Nanobody substitutions against Protein yippee-like

The target was Protein yippee-like from Eumetazoa, and the binder was a 113-residue nanobody. All structures and binding effects described here came from computation, and none was measured.

Target sequence: MGVVFLEHPNGPRYYCCKTCHSTPLTNRSEIMSTRFQGATGRAYLFRSCINVRLLKAETRMMITGRHKVRDVVCKLCSVKLGWWYEFATEEDQRYKEGHFILERDLIEEQTGLVESSDTSVDQNDQYM

Starting design: QVQLQESGGGLVQPGGSLRLSCAASGTIVRLNNMGWYRQAPGKERELVASIFSSGLTDYAESVEGRFTISRDNVKNTLYLQMNSLKPEDTAMYYCRDYDSYSWGQGTQVTVSS

The predicted pose of the binder on its target:
């Protein structure tokens, strides 16, 4: 079949692939933490994602210890967006398992029908 | 709090099939982001299959094509259909809810000739 089916996010604020501009990836409400770091800078940990593919598992040594991860790419354009945590060796890092990192510079926030009452306030987030 | 209970394990011959179930209960139960893991004696626990809120599924290379993860959101039950079982699949199988960080107690699968 030549048709690519894309899921739609259920929230008023969501993130899309910055390269495609149109592929929705996750709702803002799925954020678990904004204190992560990726190759392009700040990264967010999300509970779940849509419209992505997971690549082969690989072991990656991170500042917080050894992890097994899968790179996450856009379903439509295949650009790398982040990774998914399969396993974390250190017990205090296991809260990440099953969740997605998307790099902030590789995604863009979209809003639906937005009233003036939804004001974003960026405050002093800590990098991890 | 989410509580998870696996069932459906047992003894089976190579080439056989089993269906594992994972019943979820608790105050706020959502089977959105779930996985099956297994652990053989002397080995690390390893991921077998995951299913996400979008319906995306993912499998370990060693089980792809033989195992199928699914869920029934009405019954709050996660499933693992295991076909073409091999002795290497012998392990304790656990379900996991990623959102609540909960694990089940496990169900034993033994594949022996």

Residues are numbered sequentially along each chain, without an antibody numbering scheme, and substitutions always refer to the binder.

The starting design lay against the target's strands and neighboring loops. Its framework residue L47 rested on target W84 and E86. In CDR2, F52 packed on target W84 and F100, S53 hydrogen-bonded to target S48, S54 touched target I50, and D58 met target L54 and formed a salt bridge with target R70. In CDR3, R96 and D99 formed salt bridges with target E97 and R47, respectively. Binder Y98 lay on target W84 and G98, with a backbone hydrogen bond to target H99, and binder Y101 leaned on target Y95.

1. S50V, in CDR2, was strongly favored by the calculation. Serine had only grazed target W84, whereas valine packed against it, probably because a nonpolar side chain suits the broad indole ring better than a hydroxyl does. The pose shifted, binder Y37 gained a hydrogen bond to the backbone of target E86, and binder Y98 reached target E97. This variant became the best design so far.

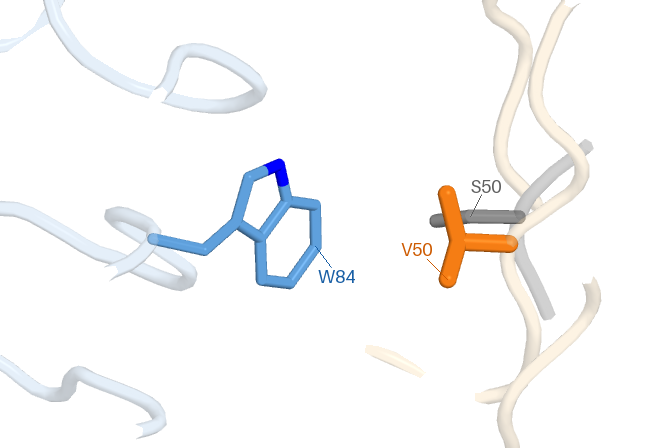
S50V beside target W84, with the old side chain gray, the new one orange and target residues blue. Dashes in these pictures mark polar contacts in a single prediction; the text follows the consensus of the predictions, so the two can differ.

2. Y98N+Y101N, both in CDR3, scored far below the best design so far. Y98 had packed on target W84, E97 and G98, and Y101 on target Y95. With small amides replacing both rings, no reliable pose emerged. Lost packing surface was a plausible cause, but the pair could not show which substitution mattered more.

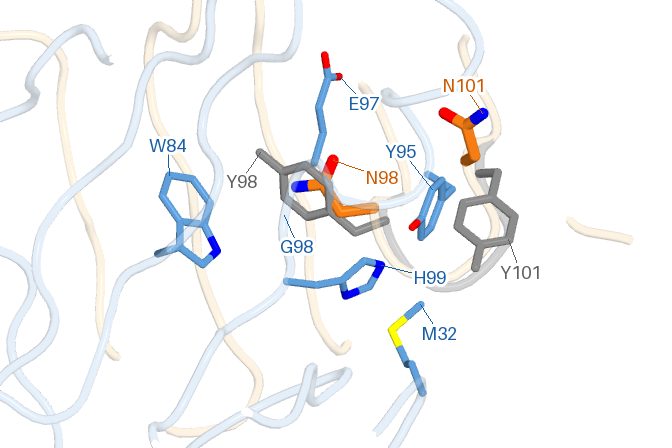
Y98N+Y101N laid onto the earlier design's pose, with target W84, Y95, E97 and G98.

3. Y98A was predicted to weaken binding greatly. Alanine removed the ring that had covered target W84, E97 and G98, and the binder could no longer be placed with confidence. A change at position 98 alone was therefore enough to unsettle the modelled complex.

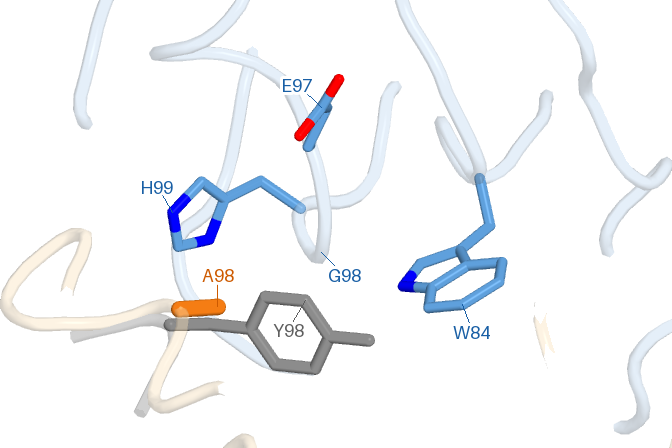
Y98A with target W84, E97, G98 and H99.

4. The calculation strongly disfavored Y98E. Glutamate is longer than alanine, but it offers no flat face to target W84 and would bring a negative charge near target E97. The pose was uncertain, so this explanation rested on the tyrosine's former surroundings.

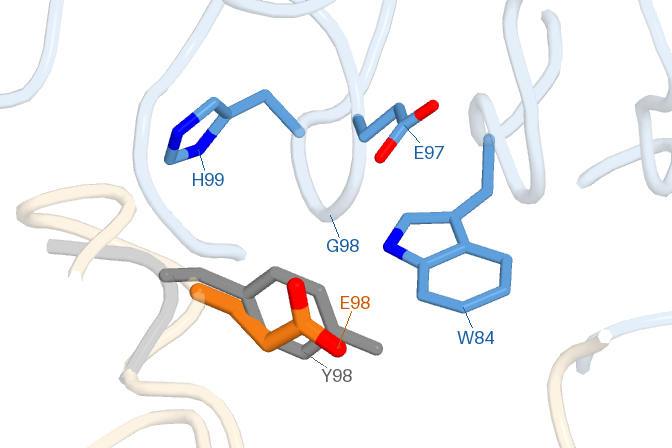
Y98E laid onto the earlier design's pose, among target W84, E97, G98 and H99.

5. S53T+D99T, in CDR2 and CDR3 respectively, scored far below the best design so far. The hydrogen bond from S53 to target S48 dwindled to a faint touch, and T99 made no consistent contact where D99 had packed on target R47. Binder N33 gained a hydrogen bond to the backbone of target G98, apparently too little to compensate. Either threonine, or both, could have been responsible.

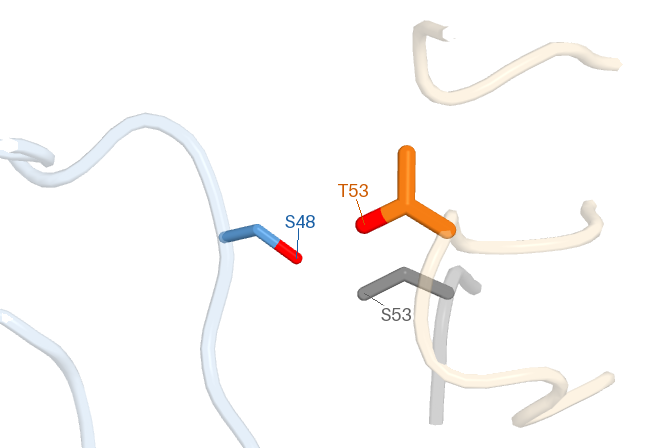
S53T with target S48.

6. L56F+Y59F, both in CDR2, was predicted to strengthen binding. L56 had only brushed target V52, while F56 packed on the hydrophobic strand residues V52, L54 and F100 of the target. Position 59 lost its marginal contact with target R70. As the pose shifted, binder Y37 exchanged its hydrogen bond to the backbone of target E86 for packing and a bond to that side chain. Binder L47 moved from target E86 to R70, and binder D58 stopped packing on target L54. Neither substitution could be credited alone, and both were carried forward.

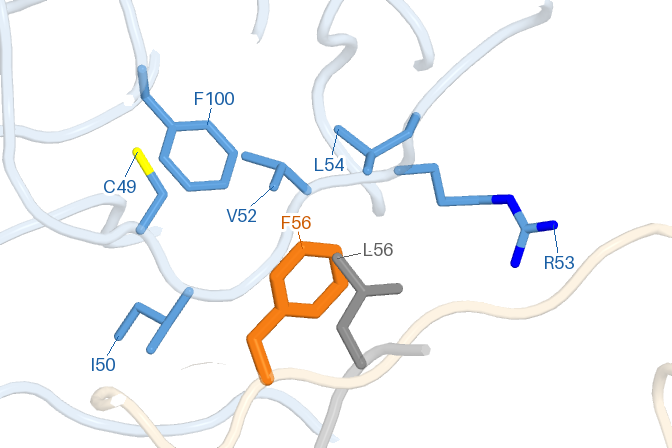
L56F with target V52, L54 and F100.

7. F56I was disfavored by the calculation. Isoleucine kept the contact with target V52 but lost target L54 and F100. Binder Y37 and L47 slipped back to their earlier contacts with target E86, and binder E44 gained a salt bridge with target R66. Isoleucine branches at its beta carbon, next to the backbone, and that shape may have fitted this position poorly.

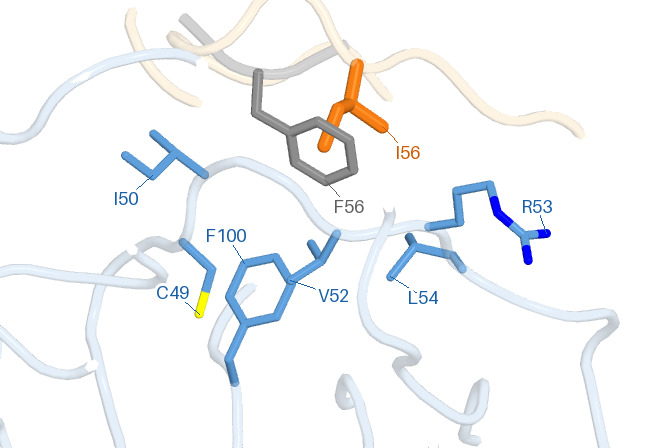
F56I with target V52, L54 and F100.

8. F56V scored below the best design so far. Valine made no lasting contact where phenylalanine had met target V52, L54 and F100. The pose shifted as it had with isoleucine, with the same changes at binder Y37, E44 and L47. The two results suggested a dislike of beta-branching here, and F56 was retained.

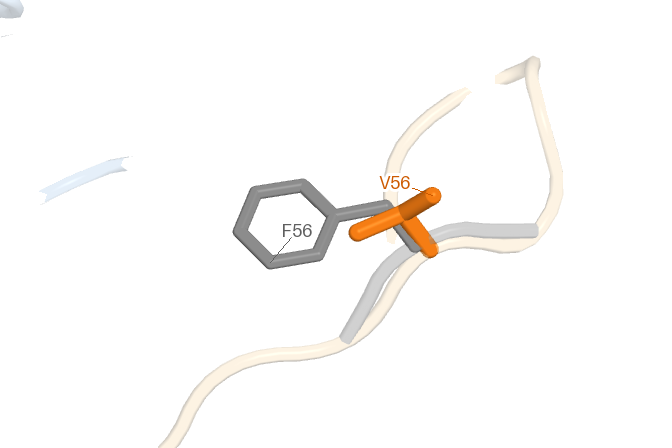
F56V, with the old binder laid onto the new pose and no target residue near enough to draw.

9. Y98E, now made in the design carrying L56F+Y59F, was again predicted to weaken binding sharply. In this background the tyrosine had packed on target W84 and G98, and glutamate left the binder without a dependable pose. The CDR2 changes had evidently not made the ring dispensable.

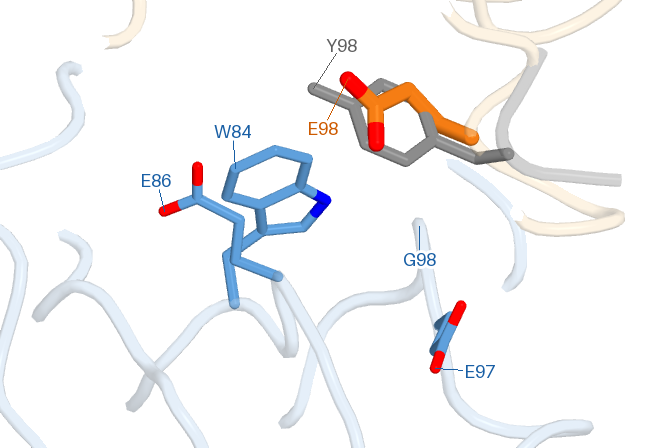
Y98E laid onto the earlier design's pose, with target W84, E86, E97 and G98.

10. Y98R was strongly disfavored by the calculation. A positive charge might seem suited to nearby target E86 and E97, yet the tyrosine's packing on target W84 and G98 gave way to an uncertain pose. With small, acidic and basic replacements all scoring poorly, the position appeared to depend on the tyrosine's shape more than on charge.

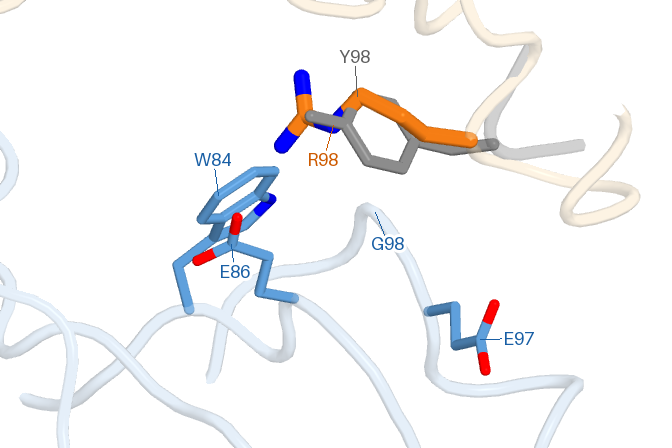
Y98R laid onto the earlier design's pose, with target W84, E86, E97 and G98.

11. F52W, in CDR2, scored far below the best design so far. Phenylalanine had nestled among target L54, W84 and F100, and tryptophan yielded no trustworthy pose. Both are aromatic, so the larger ring system and its polar NH may simply not have fitted this hydrophobic site.

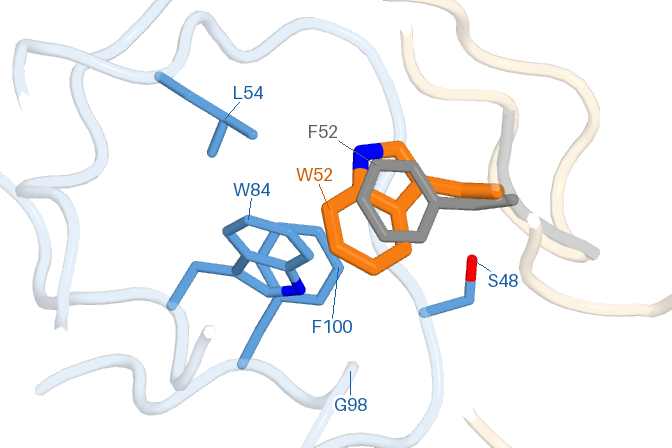
F52W laid onto the earlier design's pose, with target L54, W84 and F100.

12. Y101V was predicted to weaken binding substantially. In the current pose, Y101 had packed on target R94, in a helix, and E97, in a loop, while hydrogen-bonding to the R94 backbone. Valine left the binder's placement uncertain. A short, nonpolar side chain probably offered too little to this charged patch.

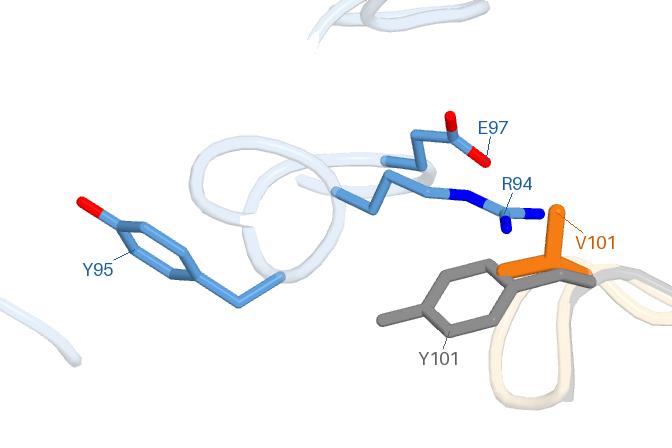
Y101V laid onto the earlier design's pose, with target R94, Y95 and E97.

13. The calculation favored Y101H. Histidine kept the packing on target R94 and E97, and exchanged the hydrogen bond to the R94 backbone for one to E97. Its compact polar ring seemed well suited to lying against both residues while bonding to the carboxylate. H101 joined the best design so far.

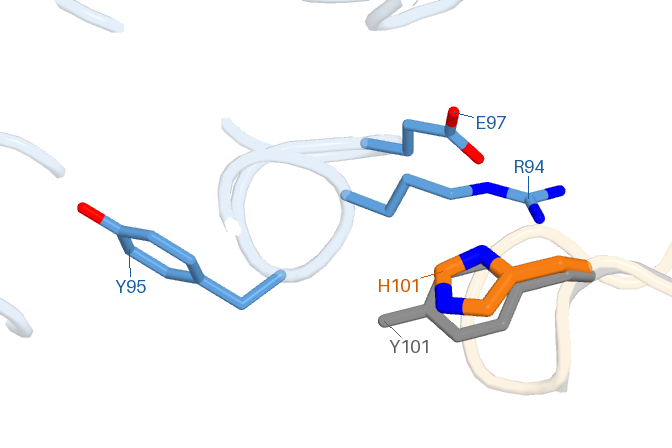
Y101H with target R94, Y95 and E97.

14. F56L, which restored the starting residue, scored above the best design so far and was kept. Leucine gave up phenylalanine's packing on target V52, L54 and F100 and only skimmed target C49, N51, V52 and F100, so the contacts did not explain the gain. Unlike isoleucine and valine, leucine is not beta-branched. The result also suggested that Y59F had contributed to the gain in variant 6, although it was never tested alone and the background now included H101.

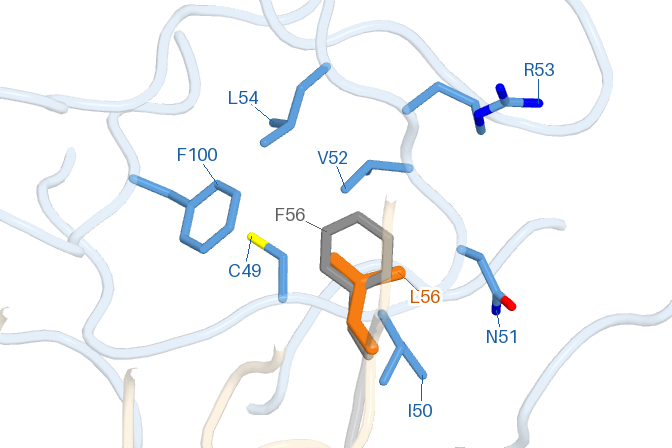
F56L with target C49, N51, V52 and F100.

15. R96S, in CDR3, was predicted to weaken binding severely. Arginine had formed a salt bridge with target E97, and with serine no convincing pose was found. Serine was probably too short to reach the carboxylate, but this variant could not separate the loss of reach from the loss of charge.

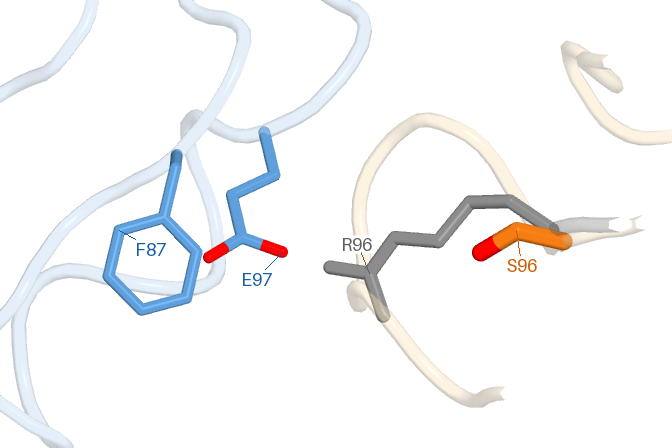
R96S laid onto the earlier design's pose, with target F87 and E97.

16. F52Y was strongly disfavored by the calculation. It added only a hydroxyl to the ring that had packed on target L54, W84 and F100, yet the pose became unreliable. Together with F52W, this suggested a snug site with little tolerance for extra bulk or polarity.

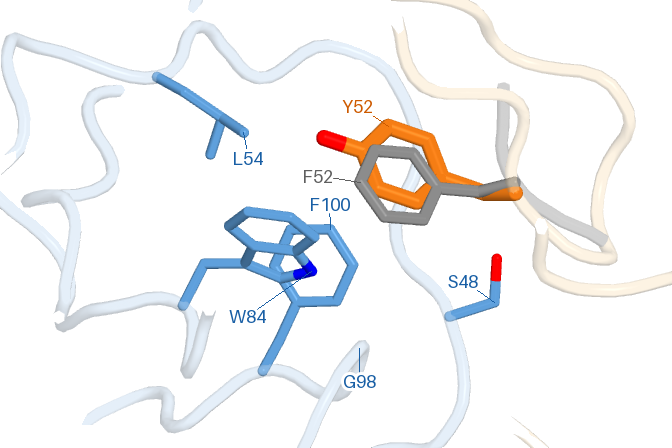
F52Y with target L54, W84 and F100.

17. H101R scored below the best design so far. Arginine still packed on target R94 and E97, but it lost the hydrogen bond to E97 and placed its positive charge close to R94. Repulsion and the missing bond probably outweighed the new packing of binder L56 on target F100. H101 stayed.

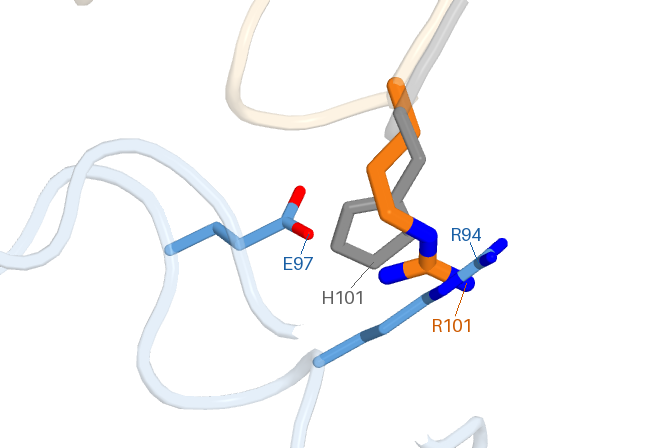
H101R with target R94 and E97.

18. R96Y scored about level with the best design so far. Tyrosine replaced the salt bridge to target E97 with hydrogen bonds to target R94 and E97, and it packed on target F87. Set beside R96S, this suggested that reach and a polar tip could stand in for charge. With no clear gain, R96 was retained.

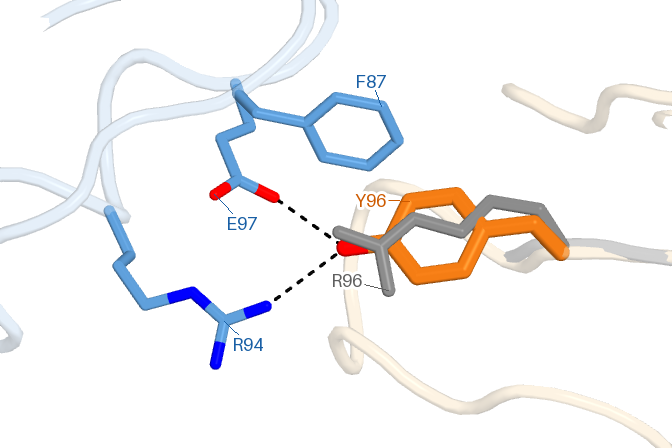
R96Y with target F87, R94 and E97.

The best design overall was variant 14, which differed from the start by S50V+Y59F+Y101H. It scored far above the starting design, and its interface was predicted with confidence.

Final design: QVQLQESGGGLVQPGGSLRLSCAASGTIVRLNNMGWYRQAPGKERELVAVIFSSGLTDFAESVEGRFTISRDNVKNTLYLQMNSLKPEDTAMYYCRDYDSHSWGQGTQVTVSS

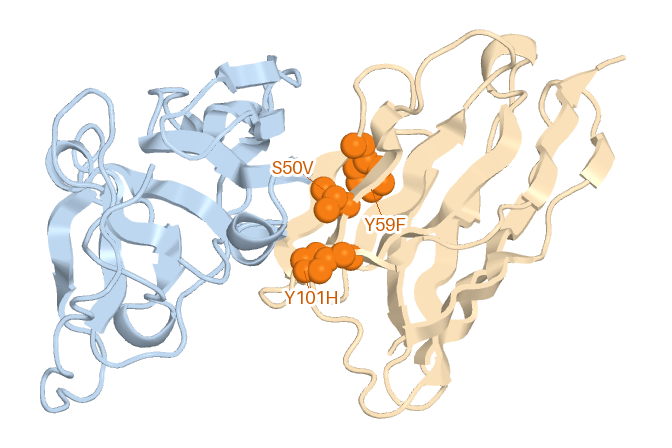
The final complex, with the target pale blue, the binder pale orange and side chains that differ from the start as orange spheres.

The predictions favored a hydrophobic center built around target W84, covered by binder L47, V50, F52 and Y98. Valine was preferred to serine at position 50. Position 52, which also met target L54 and F100, called for phenylalanine, with no added hydroxyl or larger ring. Position 98 called for tyrosine over every small or charged replacement tried.

Around target R94 and E97, the predictions favored side chains that could reach the surface and hydrogen-bond to it. Arginine or tyrosine served at binder position 96, where serine was one to avoid. Histidine did best at 101, ahead of tyrosine, while valine and a positive charge beside target R94 were disfavored.

Polar contacts completed the modelled interface: binder Y37 bonded to target E86, binder S53 and S54 to the target loop at S48 and C49, and binder D58 and E64 formed salt bridges with target R53. Replacing binder S53 and D99 together with threonine was disfavored. At binder position 56, the predictions favored leucine over the more closely packed phenylalanine and argued against beta-branched residues, so extra contact alone was a poor guide there.